The binder, a nanobody, covered a surface of single-stranded DNA-binding protein made of β-strands and adjoining loops. This surface carried several arginine and lysine side chains, along with a loop presenting a proline and a phenylalanine.

Target sequence: MNTNYLENNHLVLVGKVTSDKKFSHEIYGEKFYIFDLEVPRLSGNADIIPITISERLLEKEDLEIDKKIIVEGQFRSYNSYQNERNKLVLTVFAKDVKFIENQDEEIQASKDFVSNEVTLNGYICKKPIYRQTPFGREIADLLLAVNRAYNKSDYIPCIAWGRNARFCENIEVGTEVKVVGRVQSRTYEKKYEDGTSETKVAYEVSISSLEIVKQDDDENQNDMVNEEEQKEAM

Starting nanobody sequence: EVQLVESGGGLVQPGRSLTLSCAASGFTVTIDSMGWYRQAPGKQRELVAAIDDGSTRYADSVKGRFTISRDNAKNSIYLQMNSLRPEDTALYYCAAFTDGWNARLYWGQGTQVTVSS

A model of the two together, with the target as the first chain:
């Protein structure tokens, strides 16, 4: 088994900038920003994905709305800074960015990359919830704990479909799995008792493949990490 | 709120074709899948066809004759109905499903398809 934490969480997104950057935080004098990336689906729909990016990655070229870019990084979870309440927030933490300058580069990017691909190696940290939709589609809701250095973990909601969903129905908490899928956004409406409502967005990984990571030896050495997220880039 | 507007129903002769359309509007939420149900007089509503981001599904009685498709730029789905039979006569409903914390199934008003000689 490979415990390289950088390999446990890897994603590539190819998409278009759809918002101005907003200051997020500063760590040791390095500024970080958040912006939205529109990532198309083959179906013609798109996902709007929040990207956290260091100012250092924008030194040669800054973000502009409609600019096409390739983002390589990790899908992470953080506690929010709001008052005394921790709120789990999901974001793509950019490790590298490349600006697509012309049609030839765009064509090359489409040959080199799947436009939305995330690979996670992690542990089932809650019992999956199996269900069927009114149209008969099988779904399982999973939560993966994906370890990082310094005893940190990212808690990543994932959705399994069809045969993968059925496979997850009886999977044990603590099982190590490797998933490949795409990051997707889901907009929903939260209604309050006073009659007002608020539009919210949830983020998740839509699984295309899932496999159990088999342990051929030495299972007694794993450190289980479960829970309290810690700021890394925030 | 999501609204579904069907169109394209009508009276057709057996063996002919008809295309139903359904436009979804009023999106403040993600629609995960859409589909068509039908209900003939005196019968229960039955699933005809469904489409989501990765697959289509069909009732056995329409396989090979009906095709569901989706145009996500227009937030619309279509049902191409070929080789129509009198037993396809029914009120056809567009349906949309939103998954997640406030999962809901939305229905259109329906469009009548009558197959008669």

All structures and outcomes described here were computed, and none was confirmed by experiment. Residues were numbered sequentially along each chain, not by an antibody scheme. Each round altered the best design so far, called the template, and was compared with it.

## Round 1: F97Y

The substitution F97Y, in CDR3, was predicted to be helpful. Tyr97 lay against the target's Thr133, Pro134 and Phe135, as the phenylalanine had, while elsewhere the binder's Trp101 gained contact with target Lys190. The added hydroxyl had no evident partner, so the local contacts did not explain the gain. Tyr97 was carried forward.

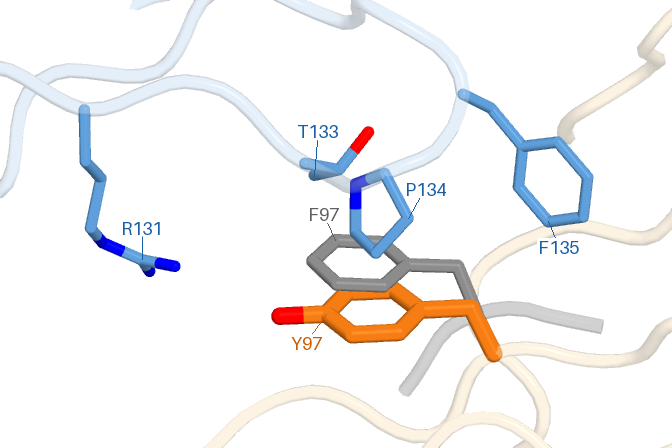
F97Y beside target Thr133, Pro134 and Phe135, with the old side chain in gray, the new one in orange and target residues in blue. Only one of the repeated predictions is pictured each time, with dashes for its possible hydrogen bonds; the text counts only contacts that most of the models share.

## Round 2: R57E

In CDR2, R57E left predicted affinity about the same. Arg57 had hydrogen-bonded to the backbone of target Phe135 and rested against the like-charged target Arg137, whereas Glu57 made no lasting contact. Relief of that repulsion may have offset the lost interactions. The template kept Arg57.

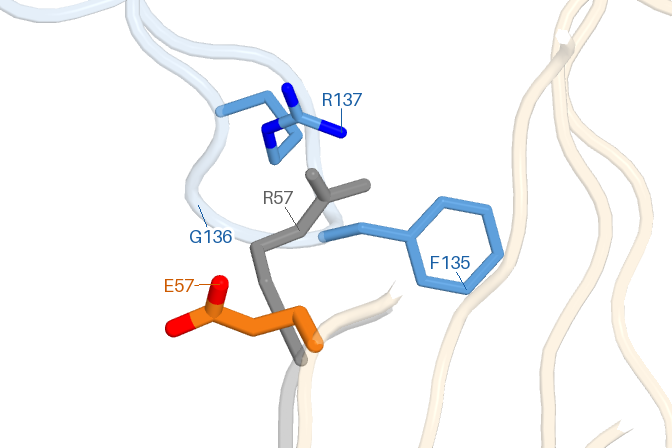
R57E with target Phe135, Gly136 and Arg137.

## Round 3: W101E

The calculation favored W101E, in CDR3. Glu101 preserved the tryptophan's packing against target Tyr188 and Lys190 and added a salt bridge to the lysine. A complementary charge probably suited this basic patch better than a large aromatic ring. Glu101 entered the template.

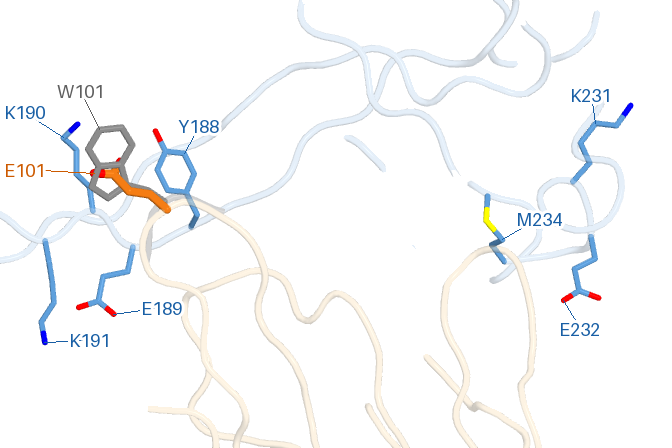
W101E with target Tyr188, Glu189, Lys190 and Lys191.

## Round 4: S33G + D52P

The pair S33G + D52P, in CDR1 and CDR2 respectively, scored below the template. Ser33 had packed against target Phe135, which Gly33 only grazed. Pro52 also met Phe135 but lacked the aspartate's packing and salt bridge with target Arg137.

The binder's Asp53 switched its salt bridge from target Arg41 to Arg137, and its Asp32 paired with target Arg186. Meanwhile, binder Tyr37 and Ala95 lost contacts with the target's Pro134–Phe135 loop. A looser hold on that loop may have been the cost, although the two substitutions could not be separated. Neither was retained.

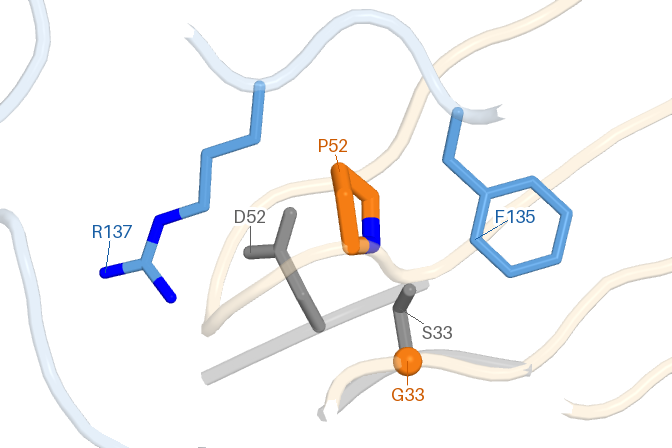
S33G + D52P with target Phe135 and Arg137, the old binder superimposed on the new pose.

## Round 5: G54D

Predicted affinity was far lower with G54D, in CDR2. Gly54 had made only glancing contact with target Arg137. The variant could not be placed reliably on the target, leaving no contacts from which to explain the drop. The template was unchanged.

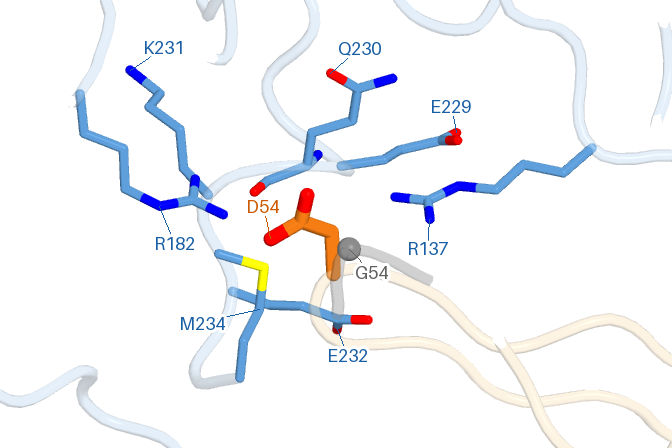
G54D superimposed on the earlier design's pose, near target Arg137 and Arg182.

## Round 6: G54N

At the same position, G54N had a strongly negative predicted effect, and again no dependable binding mode emerged. Because asparagine is neutral, added negative charge could not account for both results. Glycine's small size or backbone freedom may have mattered in this particular template, and Gly54 stayed.

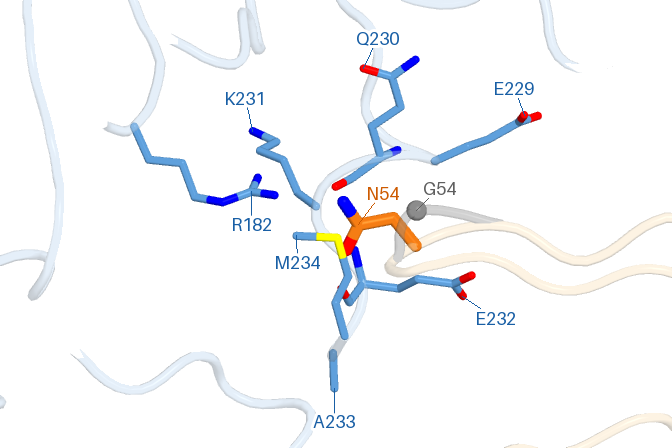
G54N superimposed on the earlier design's pose, near target Arg182 and residues Glu229 to Met234.

## Round 7: G35I

G35I, at the end of CDR1, was strongly disfavored by the calculation. Gly35 had just reached target Phe135, and the isoleucine variant had no well-defined position on the target. A branched side chain plausibly crowded the space in which the phenyl ring sat. The substitution was discarded.

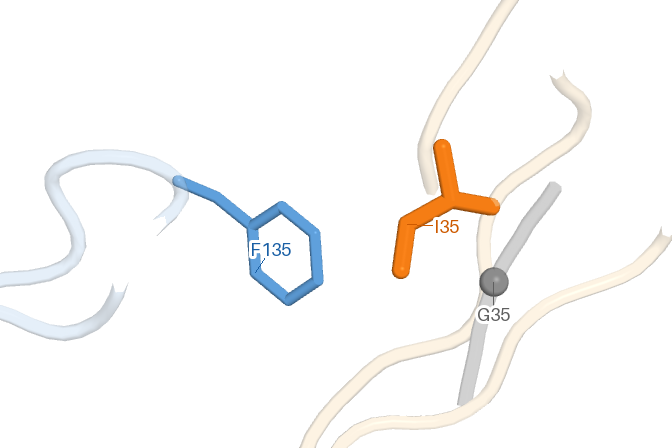
G35I with target Phe135.

## Round 8: S33T

The CDR1 substitution S33T was predicted to be harmless, ranking about level with the template. Thr33 leaned on target Phe135 as the serine had. Binder Asp53 gained contacts with target Arg41 and Asn45, while binder Arg57 lost its packing against target Gly136. The extra methyl group apparently offered no net benefit, and Ser33 remained.

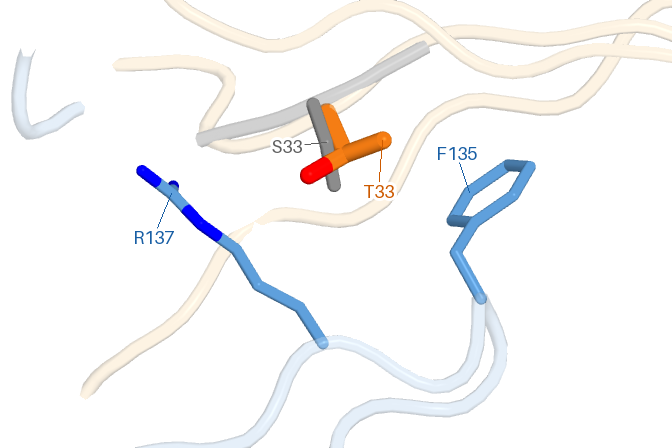
S33T with target Phe135 and Arg137.

## Round 9: G54D + D99R

Together, G54D + D99R, in CDR2 and CDR3, scored above the template. Where Gly54 had merely brushed target Arg137, Asp54 packed against it and formed salt bridges with both Arg137 and Arg182. Arg99 gave up the aspartate's salt bridge to target Arg131 for one to target Glu204. It also lay along target Arg186 and hydrogen-bonded to it through its own backbone, despite the nearby positive charges of Arg131 and Arg186. Elsewhere, binder Asp53 added contacts with target Ser43 and Asn45, and binder Asn102 bonded to the backbone of target Glu189.

G54D alone had been strongly disfavored, so its effect evidently depended on position 99. The change there may have settled the binder in a pose where Asp54 could reach its partners, but D99R was not tried alone. Both substitutions were carried forward.

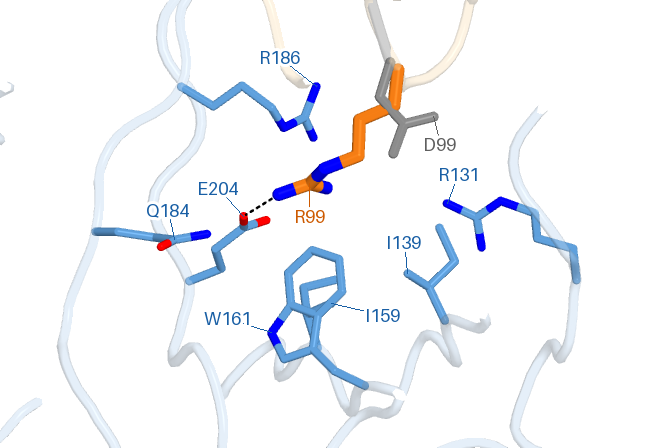
D99R with target Arg131, Ile159, Arg186 and Glu204.

## Round 10: G35L

G35L, in CDR1, was predicted to be very harmful. As with isoleucine, replacing the glycine that skimmed target Phe135 left no trustworthy model of the complex. The two results suggested that there was little room for bulk here, even hydrophobic bulk. Gly35 was kept.

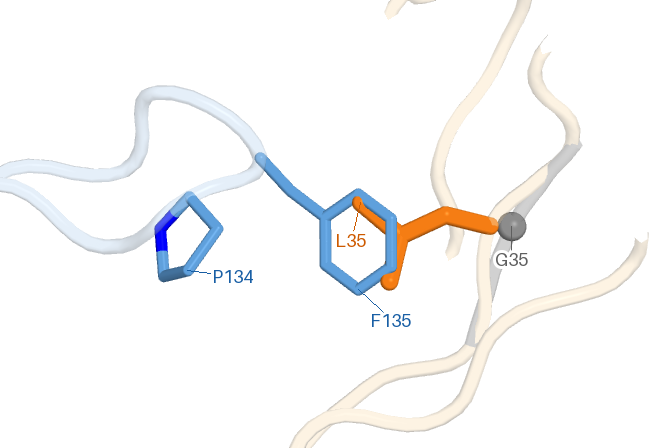
G35L superimposed on the earlier design's pose, with target Pro134 and Phe135.

## Round 11: R57Y + R99N

With R57Y + R99N, in CDR2 and CDR3, predicted affinity was much lower. Tyr57 had no persistent contact to replace the arginine's packing against target Arg137. Asn99 kept the backbone hydrogen bond to target Arg186 but lost the packing against it and the salt bridge to target Glu204. Binder Asn102 also parted from target Lys191. New hydrogen bonds from Asn99 and Tyr97 to target Arg131 apparently did not compensate. The loss could not be assigned to either substitution, and both were dropped.

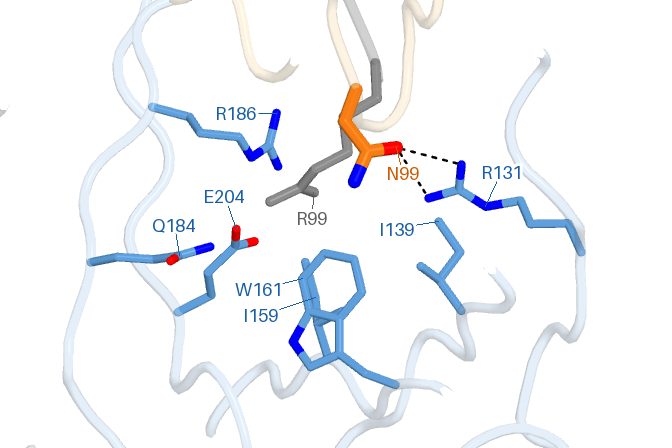
R99N with target Arg131, Gln184, Arg186 and Glu204.

## Round 12: R99Q

The single substitution R99Q scored far below the template. Gln99 retained the packing and backbone hydrogen bond with target Arg186, and it hydrogen-bonded to target Arg131 without any charge repulsion. The salt bridge to target Glu204 was missing, which pointed to that ion pair as the arginine's likely main contribution. Arg99 stayed.

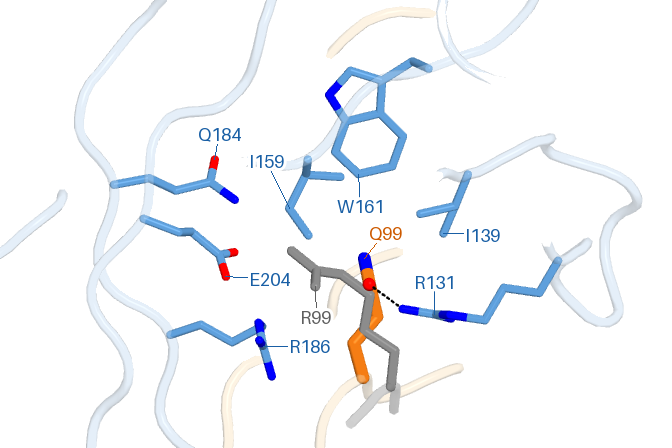
R99Q with target Arg131, Arg186 and Glu204.

## Round 13: R57K

The predicted effect of R57K, in CDR2, was strongly negative. Lys57 lost the arginine's packing against target Arg137 and made only slight contact with target Phe135. The binder shifted, its Asp52 no longer packed against Arg137, and its Glu101 lost the salt bridge to target Lys190.

Flat guanidinium groups can stack despite their like charge, which lysine's amine cannot mimic. However, glutamate had been tolerated here in round 2, so any need for arginine probably arose with the template containing Asp54 and Arg99. Arg57 was retained.

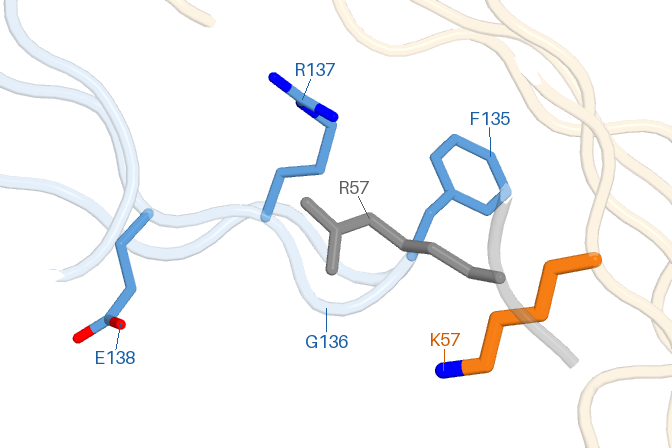
R57K with target Phe135, Gly136, Arg137 and Glu138.

## Round 14: R99Y

The calculation heavily disfavored R99Y, in CDR3. Tyr99 packed against target Trp161 and Arg186, hydrogen-bonded to target Gln184 and preserved the backbone bond to Arg186. Like asparagine and glutamine, it could not form the salt bridge with target Glu204, and aromatic packing seemed a poor replacement. The template was left as it was.

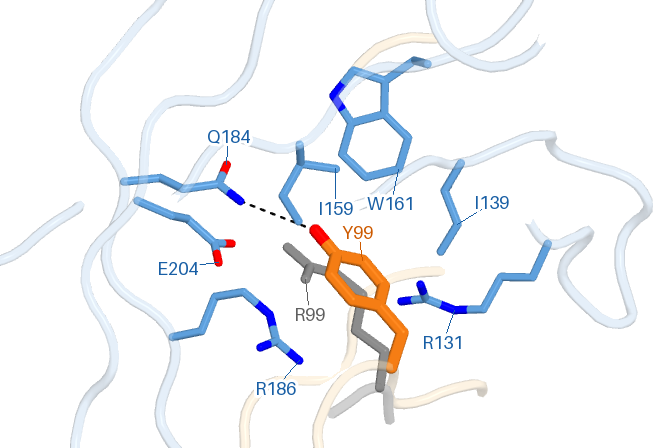
R99Y with target Trp161, Gln184, Arg186 and Glu204.

## Round 15: S33E

Predicted affinity was higher with S33E, in CDR1. Ser33 had touched only target Phe135, whereas Glu33 packed against Thr133, Phe135 and Arg137 and hydrogen-bonded to Thr133. The neighboring binder residue Asp32 gained a salt bridge to target Arg186. Since threonine had made no difference in an earlier template, the benefit may have come from glutamate's longer reach and polar tip. Glu33 was adopted.

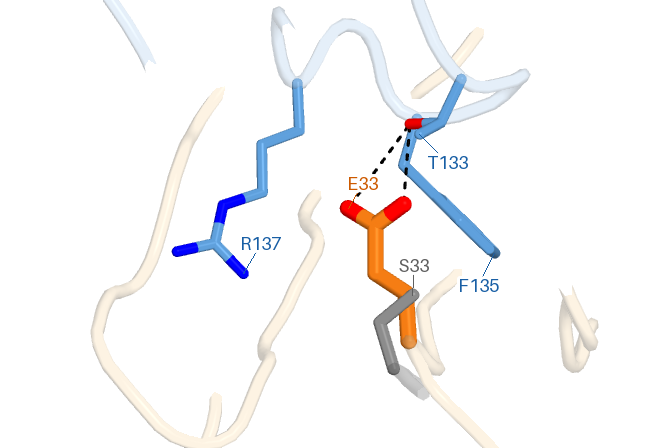
S33E with target Thr133, Phe135 and Arg137.

## The resulting design

The best design of the series combined S33E + G54D + F97Y + D99R + W101E, and its predicted affinity was far higher than that of the starting nanobody. Its interface was modelled with confidence.

Final nanobody sequence: EVQLVESGGGLVQPGRSLTLSCAASGFTVTIDEMGWYRQAPGKQRELVAAIDDDSTRYADSVKGRFTISRDNAKNSIYLQMNSLRPEDTALYYCAAYTRGENARLYWGQGTQVTVSS

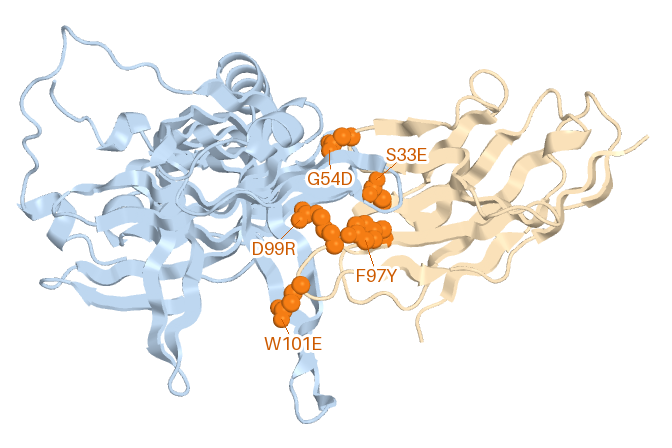
The whole final complex, with the target in pale blue, the binder in pale orange and the side chains that differ from the start as orange spheres.

The predictions favored a binder that cradled the target's Pro134–Phe135 loop with aromatic and aliphatic side chains, here Tyr37, Leu47, Ala50, Ala95, Tyr97 and Leu105. Beside these, Gly35 appeared to leave necessary room, and Glu33 reached target Thr133. Binder Val29, Thr30 and Asn102 held the target strand from Thr187 to Glu189 through packing and hydrogen bonds to its backbone. Of all these positions, only 33, 35 and 97 were varied.

Around this core, the predictions favored acidic side chains facing the target's basic ones: binder Asp32 with Arg186, Asp52 with Arg137, Asp53 with Arg41, Asp54 with Arg137 and Arg182, and Glu101 with Lys190. Two binder positions were best served by arginine, namely 99, opposite target Glu204, and, in the later template, 57, against target Arg137. The changes to avoid, by the same calculations, were bulky residues at 35, neutral replacements for Arg99, lysine at 57, glycine at 33 combined with proline at 52, and aspartate or asparagine at 54 while position 99 was still aspartate.